# Reading a nanobody interface with a gamma carbonic anhydrase family protein

The starting design is a nanobody (VHH) that rests its CDR loops on a largely hydrophobic patch of a gamma carbonic anhydrase family protein from Aquirhabdus. Every structure and binding effect described here is predicted; none is measured.

Target sequence: MLYCFEEYCPTTTVDSAETAWEGWVADSAAVIGQVRLGQSVSVWFGAVIRGDNALIEIGDFSNIQENSVLHTDAGITLSIGQYVTVGHQVTLHGCQIGDNSLIGINAVILNHAVIGKNCIIGANALIPERMVIPDNSIVMGSPGKIVKPASEAVEAMIRMSALHYAEHCKRFKTGLRIHTFE

Starting design: QVQLQESGGGLVQAGGSLKLSCTASGLTIEYFIMGWFRQIARKKREFVASIEALSGRTNYLDSVKGRFIISRDDAKNTLYLQMNSLKPEDTAVYYCAAAFLASRPRRASEYHYWGQGTQVTVSS

Modelled complex:
Amino acid sequence: MLYCFEEYCPTTTVDSAETAWEGWVADSAAVIGQVRLGQSVSVWFGAVIRGDNALIEIGDFSNIQENSVLHTDAGITLSIGQYVTVGHQVTLHGCQIGDNSLIGINAVILNHAVIGKNCIIGANALIPERMVIPDNSIVMGSPGKIVKPASEAVEAMIRMSALHYAEHCKRFKTGLRIHTFE
Amino acid sequence: QVQLQESGGGLVQAGGSLKLSCTASGLTIEYFIMGWFRQIARKKREFVASIEALSGRTNYLDSVKGRFIISRDDAKNTLYLQMNSLKPEDTAVYYCAAAFLASRPRRASEYHYWGQGTQVTVSS
Repeated sequence: MLYCFEEYCPTTTVDSAETAWEGWVADSAAVIGQVRLGQSVSVWFGAVIRGDNALIEIGDFSNIQENSVLHTDAGITLSIGQYVTVGHQVTLHGCQIGDNSLIGINAVILNHAVIGKNCIIGANALIPERMVIPDNSIVMGSPGKIVKPASEAVEAMIRMSALHYAEHCKRFKTGLRIHTFE
Repeated sequence: QVQLQESGGGLVQAGGSLKLSCTASGLTIEYFIMGWFRQIARKKREFVASIEALSGRTNYLDSVKGRFIISRDDAKNTLYLQMNSLKPEDTAVYYCAAAFLASRPRRASEYHYWGQGTQVTVSS
């Protein structure tokens, strides 16, 4: 569901009557207030994106998977670049995530953390406040440590993931229907 | 184009061993969750084993734990399944599959790339 909060409603980066927004927000997801959704963004079941304190922006072809929570504090824009995969049950709070990065299941990224381009944040990783992860990094653990550089093969894998979800959500947009037992 | 090609299937007597291979092209298996699934006729594909990207953590179906060993050779871009102490109930078509890092490894629906399968037949 898309919710307005006070004067703020979620928007898309597509503002032309001739260009349709091709993204999707699952009915059980909550996208609230000052949220900007890029083209072909998908927000999956149970995800919560609460833009009540500051702007949350999500770049083109990015996906926010099941039960992930995006929130921030006043004065801190939460920004997600293009082609970003945010895995299941991720917590993002007041951070910046560069293009073509993948956030593993159940990872936590805190205020003012900066994730570069083409990064992997491993499952269950914790990225503390203000931690800066350079471009092309693979990070694992709690607290997160850079364990090796991300290669061209990593960059390709993350792009494949982002494009997959941008296409896959079209099947849900048209093929999903409510079912009841007798 | 992504291709996963299984080999090493065949007929084996109960108690015997087989080693399955899955050679990948169009993806680098080191950065994917790799899994083996099996299918008995007219049944759903059953999870057998997986190896997670980067960490190398393995998961097994309870009934094969201790008998089957999943491994990979990143230099050859090849996934393996060593199957020991084979039983007639292990008879199935075995599939190699790949999933993205943000996936749950035991769920077939989370795997986006599939091989064509290789038949394993265990005679009593």

Numbering runs sequentially along each chain, without an antibody scheme. In CDR1, the binder's T28, Y31 and F32 lie along a helical stretch of the target, and its E30 forms a salt bridge with target K148. CDR2 sets L54 against target I120 and I138. In CDR3, F100, H112 and Y113 meet the helical stretch, L101 reaches target L102, I120 and M157, and R104 leans on target H88.

## Trial 1: A102G

In summary, A102G is a predicted setback. The binder's A102, in CDR3, only grazes target Q65, T85, G87, H88, L102 and I105, yet with glycine the nanobody cannot be placed reliably. The methyl group may fill a little space or restrain the loop.

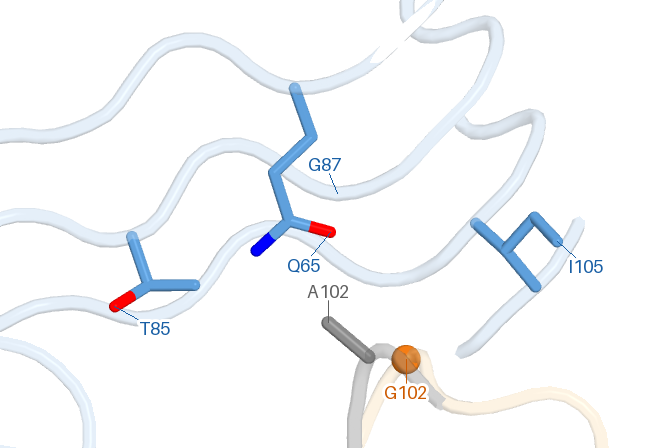
A102G, with the old side chain in gray, the new residue in orange, and target Q65, T85, G87 and I105 in blue. Here and below, any dashes link polar atoms that lie close in one sampled model; the text follows the consensus of the predictions, so the two can differ.

## Trial 2: F100L + A102L

The F100L + A102L variant's predicted affinity falls sharply. Binder F100 normally lies against target M157, M160, S161 and H164, and the variant has no dependable pose. Losing the ring could be responsible, as could crowding at binder position 102.

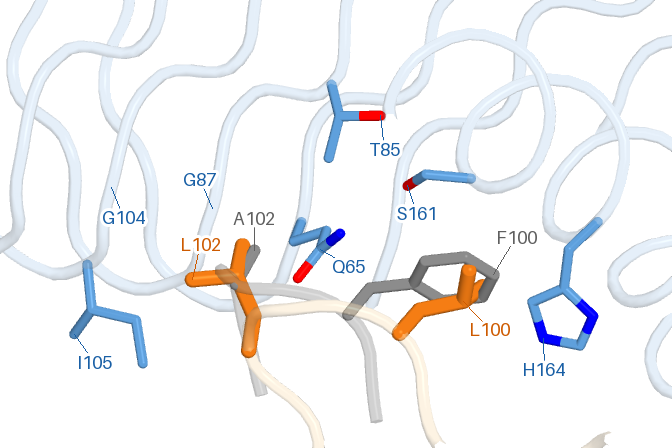
F100L + A102L beside target Q65, T85, G87, I105, S161 and H164.

## Trial 3: T28W

T28W, compared with the best design so far, is predicted to reduce affinity. The threonine in CDR1 rests on target A153, whereas tryptophan leaves the binding arrangement uncertain. An indole may be too bulky this close to the helix.

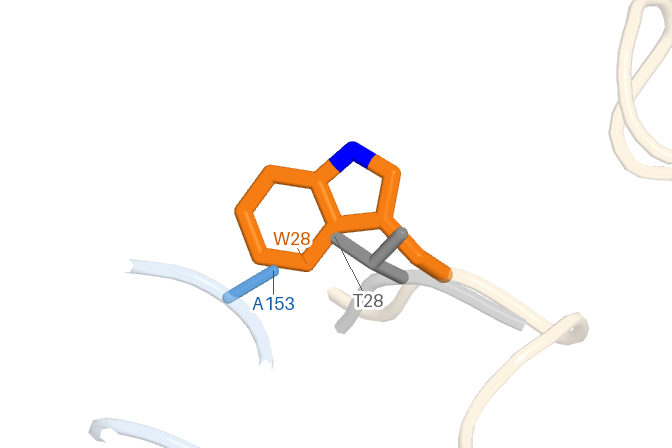
T28W beside target A153.

## Trial 4: I33L

When I33L is modeled, the complex is essentially unaffected. Neither side chain at this CDR1 position keeps steady contact with the target, which may explain the tolerance. Binder E110 gains a hydrogen bond to target H88 without evident benefit, and the substitution is not kept.

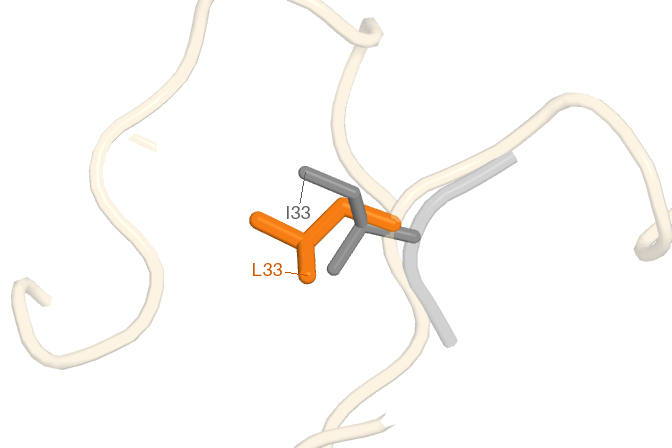
I33L, with no target residue near enough to draw.

## Trial 5: Y31E + F100Y

Y31E + F100Y amounts to a large predicted setback. Binder Y31 originally covers target A153 and V154, with binder F100 farther along the helix; the variant finds no convincing position. Both substitutions bring polar groups toward a greasy surface, a plausible cost, but their effects cannot be separated.

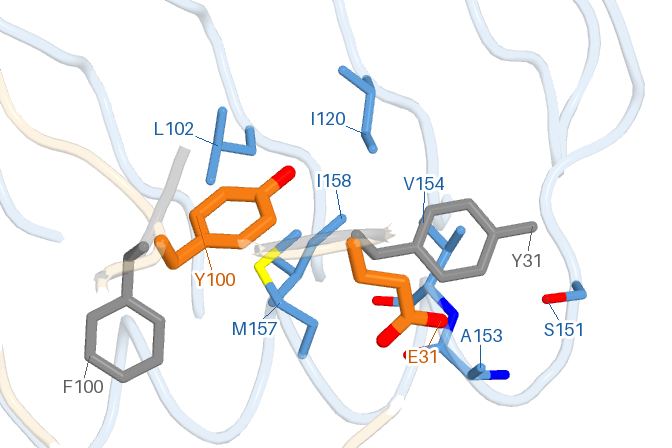
Y31E + F100Y laid onto the earlier design's pose, near target L102, I120, A153, V154 and M157.

## Trial 6: Y31H

The Y31H variant's computed affinity drops steeply. Its placement is too uncertain to show what replaces tyrosine's contact with target A153 and V154. Histidine is aromatic too, so a ring alone seems insufficient; its greater polarity may suit these hydrocarbon neighbors poorly.

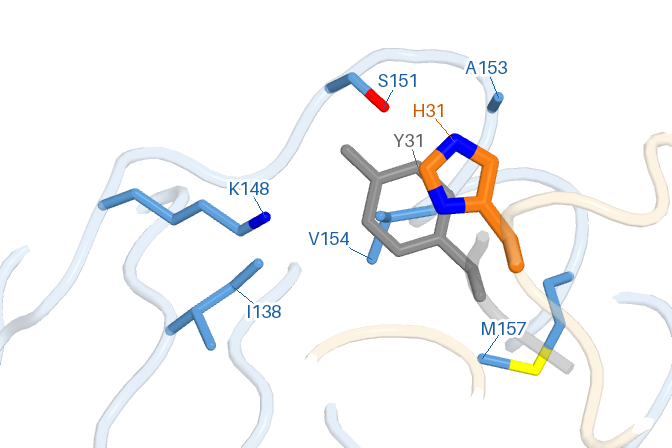
Y31H among target I138, K148, S151, A153, V154 and M157.

## Trial 7: F32L

Relative to the best design so far, F32L is predicted to weaken binding greatly. The phenylalanine in CDR1 sits against target M157 and M160, and leucine yields no trustworthy pose. Methionine often packs well against aromatic faces, so shape may matter here as well as hydrophobicity.

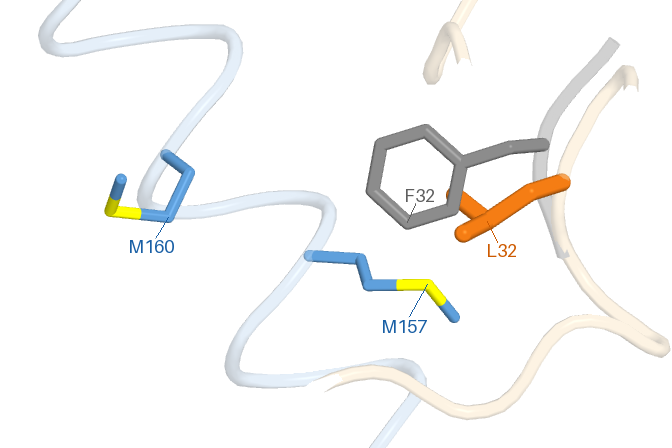
F32L beside target M157 and M160.

## Trial 8: E30W

When E30W is modeled, the complex is strongly destabilized. Tryptophan cannot reproduce the glutamate's salt bridge from CDR1 to target K148, and no clear binding mode emerges. The lost charge, the added bulk or both could account for this.

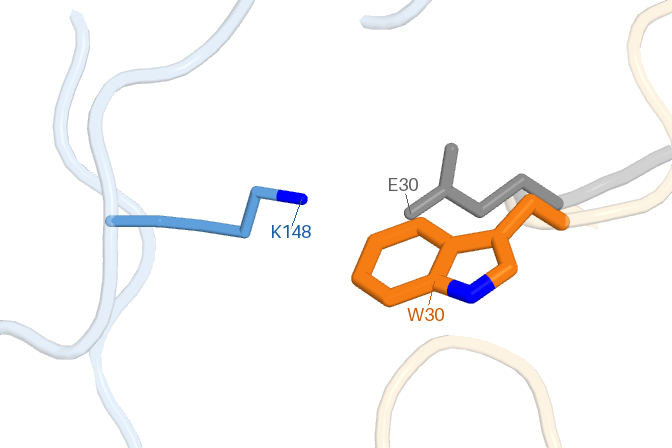
E30W beside target K148.

## Trial 9: Y31N

The prediction for Y31N is a large setback. A short amide replaces the ring that lay on target A153 and V154, and the nanobody's position becomes doubtful. As with histidine, a polar group may give up water here without finding a compensating partner.

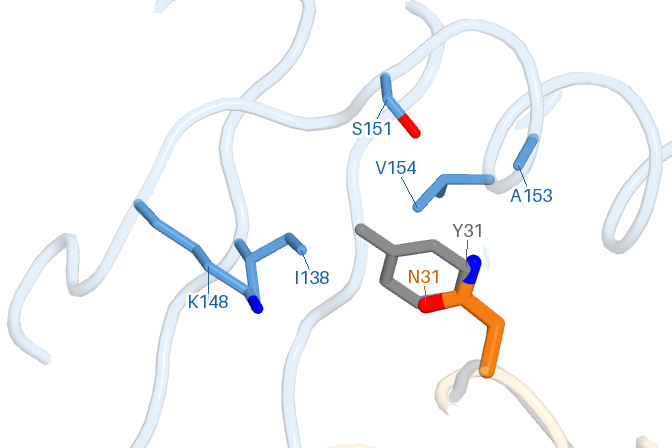
Y31N laid onto the earlier design's pose, near target I138, K148, S151, A153 and V154.

## Trial 10: L101W

The L101W variant's predicted affinity is roughly maintained. Tryptophan keeps this CDR3 leucine's contacts with target L102, I120 and M157 and adds M140. Binder A102 settles onto target L102 and binder E110 hydrogen-bonds to target H88, but binder L54 loses target I120. Gains and losses may cancel, and the substitution is not carried forward.

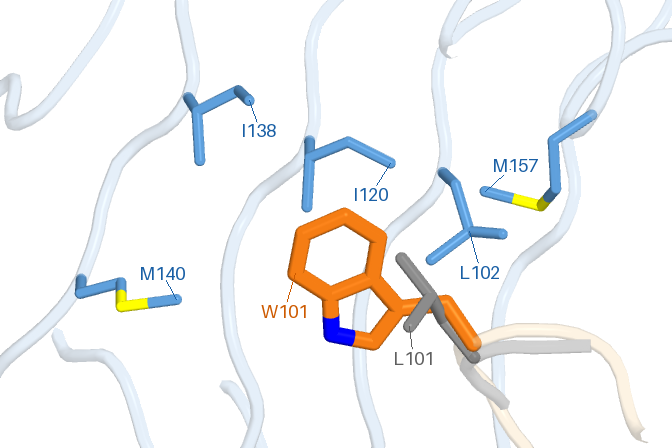
L101W among target L102, I120, I138, M140 and M157.

## Trial 11: L101V

L101V is expected to bind far more weakly than the best design so far. The variant cannot be positioned with confidence. Since the larger tryptophan is tolerated, valine may simply be too short to reach leucine's partners, target L102, I120 and M157.

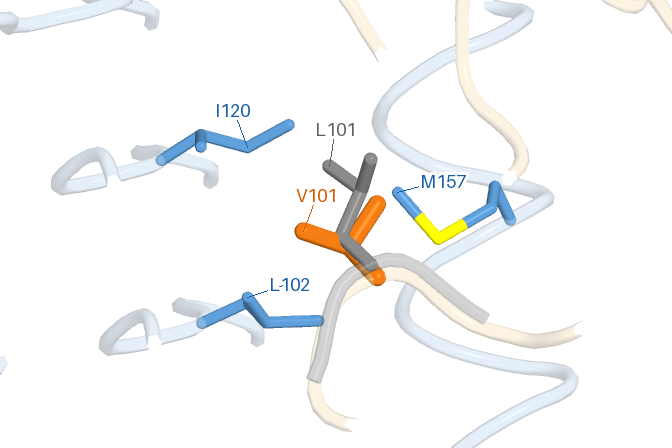
L101V beside target L102, I120 and M157.

## Trial 12: E30D + F100I

Modeling E30D + F100I gives a much less stable complex. Its geometry is unresolved, so any explanation rests on the old contacts. Aspartate keeps the charge but has less reach toward target K148, while isoleucine removes the ring lying along the target helix. Either could be costly.

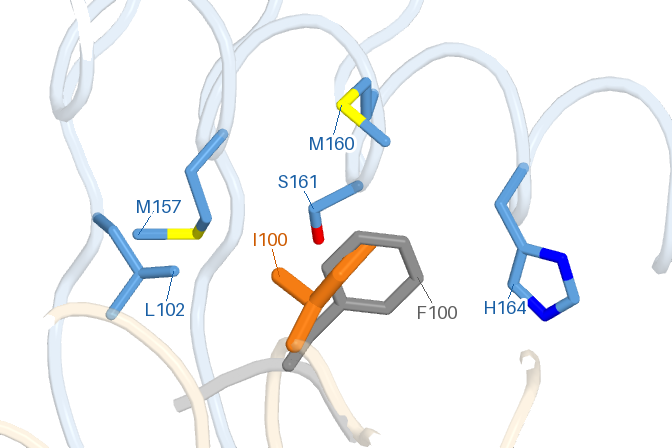
F100I laid onto the earlier design's pose, near target L102, M157, M160, S161 and H164.

## Trial 13: L54V + R104L

In summary, L54V + R104L is a predicted improvement, and it replaces the starting design as the best design so far. In CDR2, valine meets target M140 where leucine met I120 and I138. In CDR3, the new leucine retains arginine's contact with target H88 and adds I105, plausibly a better match for an uncharged side chain.

Binder E110 also hydrogen-bonds to target H88, although that bond appears without a net gain in trials 4 and 10. Neither substitution is tested alone, so the credit belongs to the pair.

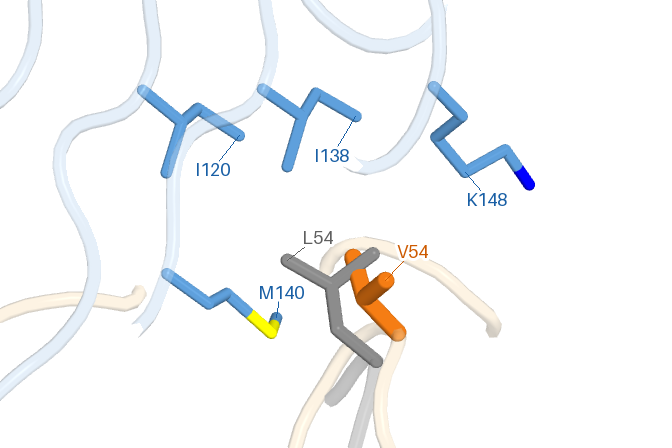
L54V among target I120, I138, M140 and K148.

## Trial 14: F100L + L101F

The F100L + L101F variant's modeled affinity decreases greatly. These CDR3 neighbors trade side chains, and no reliable pose results. A ring at binder position 101 apparently cannot replace the one against target M157, M160, S161 and H164, though L101F may carry its own penalty.

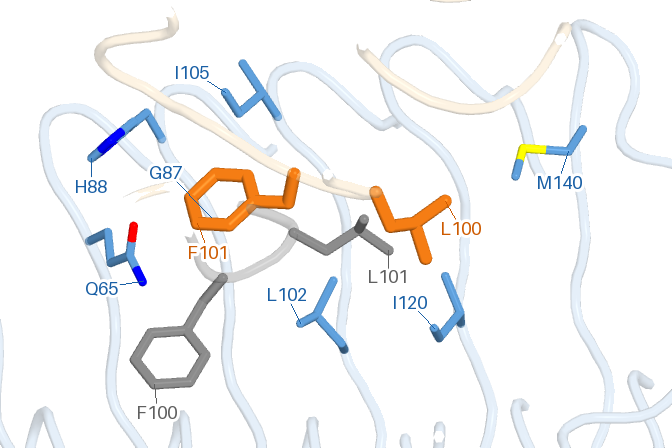
F100L + L101F near target H88, L102, I105, I120 and M140.

## Trial 15: T28P + S55D

T28P + S55D, compared with the best design so far, is predicted to reduce affinity severely. Beforehand, binder T28 touches target A153 and binder S55, in CDR2, touches target M140; afterward the arrangement is uncertain. Proline could distort CDR1, or aspartate could bring an unwelcome charge beside methionine.

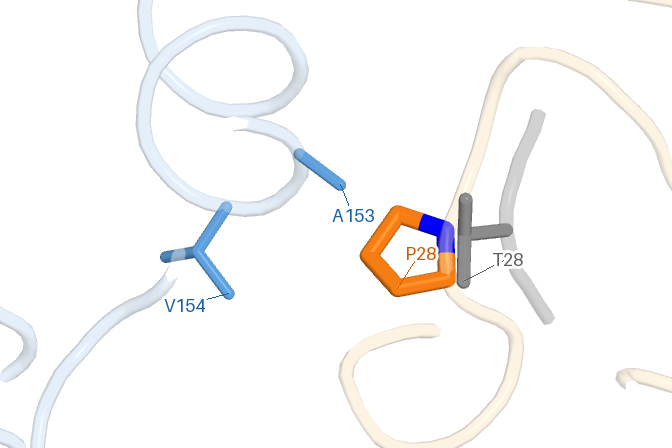
T28P beside target A153 and V154.

## Trial 16: Y31V

When Y31V is modeled, the complex is stabilized, and the substitution joins L54V + R104L. Tyrosine by now contacts target A153, V154 and M157, and so does valine, so the contacts alone do not explain the gain. Set beside the histidine, asparagine and glutamate variants, made on the starting design, the result suggests that nonpolar character matters more here than a ring.

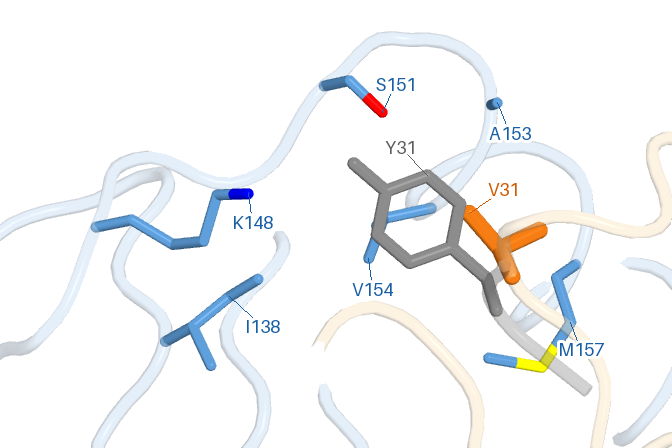
Y31V among target I138, K148, S151, A153, V154 and M157.

## Trial 17: A53G

A53G comes out as a predicted improvement and is carried forward. This CDR2 position has no lasting target contact before or after, and binder L101 even loses its contact with target I120. The contacts offer no explanation, though glycine might let the loop adopt a more comfortable backbone shape.

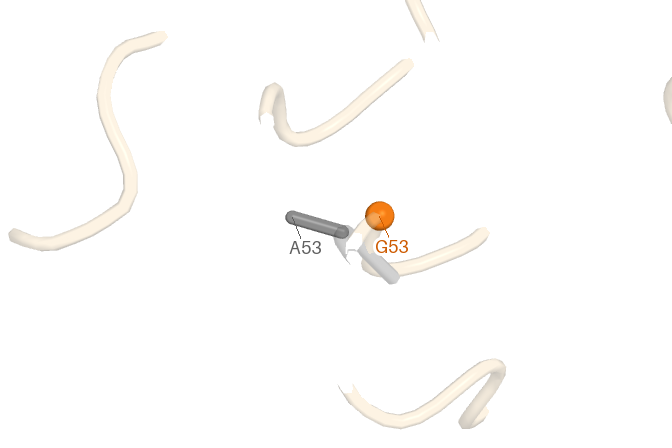
A53G, with no target residue near enough to draw.

## Trial 18: S103G

The S103G variant's predicted affinity decreases, so serine stays. Both residues merely brush target I105 from CDR3, leaving the cause unclear. Extra flexibility may be unhelpful in this part of the loop, as A102G also suggests.

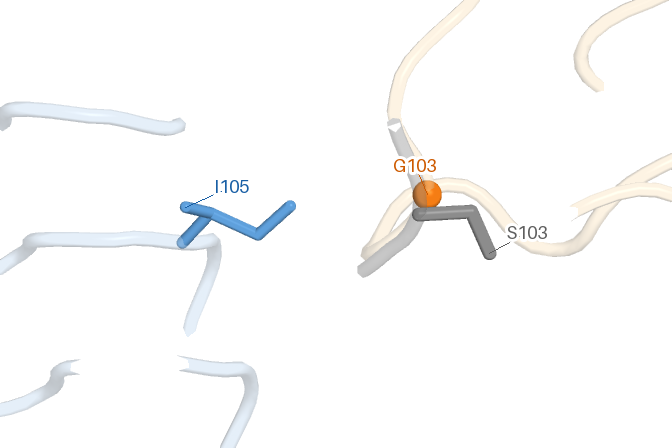
S103G beside target I105.

## The resulting design

The best design overall carries Y31V + A53G + L54V + R104L. It is predicted to bind far better than the starting design, with moderate confidence in its modeled interface.

Final sequence: QVQLQESGGGLVQAGGSLKLSCTASGLTIEVFIMGWFRQIARKKREFVASIEGVSGRTNYLDSVKGRFIISRDDAKNTLYLQMNSLKPEDTAVYYCAAAFLASLPRRASEYHYWGQGTQVTVSS

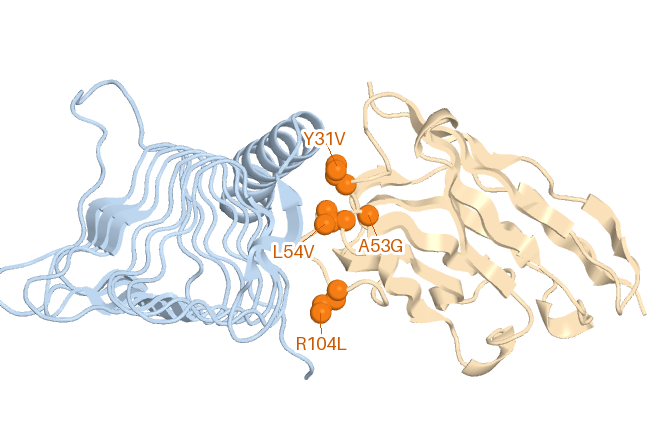
The whole final complex, with the target in pale blue, the binder in pale orange and the side chains that differ from the start as orange spheres.

## What this target wants from a binder

The predictions favor hydrophobic coverage of the target's helical stretch from A153 to H164. That means a compact nonpolar valine at binder position 31, and phenylalanines at 32 and 100 against target M157 and M160, although F100 is only ever changed alongside another residue. The binder's T28 and Y113 extend this coverage, and its H112 hydrogen-bonds to target H164.

Beside the helix, the models favor at least leucine's reach at binder position 101. They also favor binder V54 and L104 as a pair. In the final complex, V54 rests on target I138 and M140 and makes a backbone hydrogen bond to target K148, while L104 meets target H88 and I105. Binder E110 adds a hydrogen bond to that same histidine.

The predictions argue against strongly polar residues at binder position 31, aliphatic replacements for the phenylalanines, and tryptophan at 28 or 30, even though the original E30 salt bridge is not among the final contacts. Glycine depends on location: it is favored at position 53 in CDR2 and disfavored at 102 and 103 in CDR3.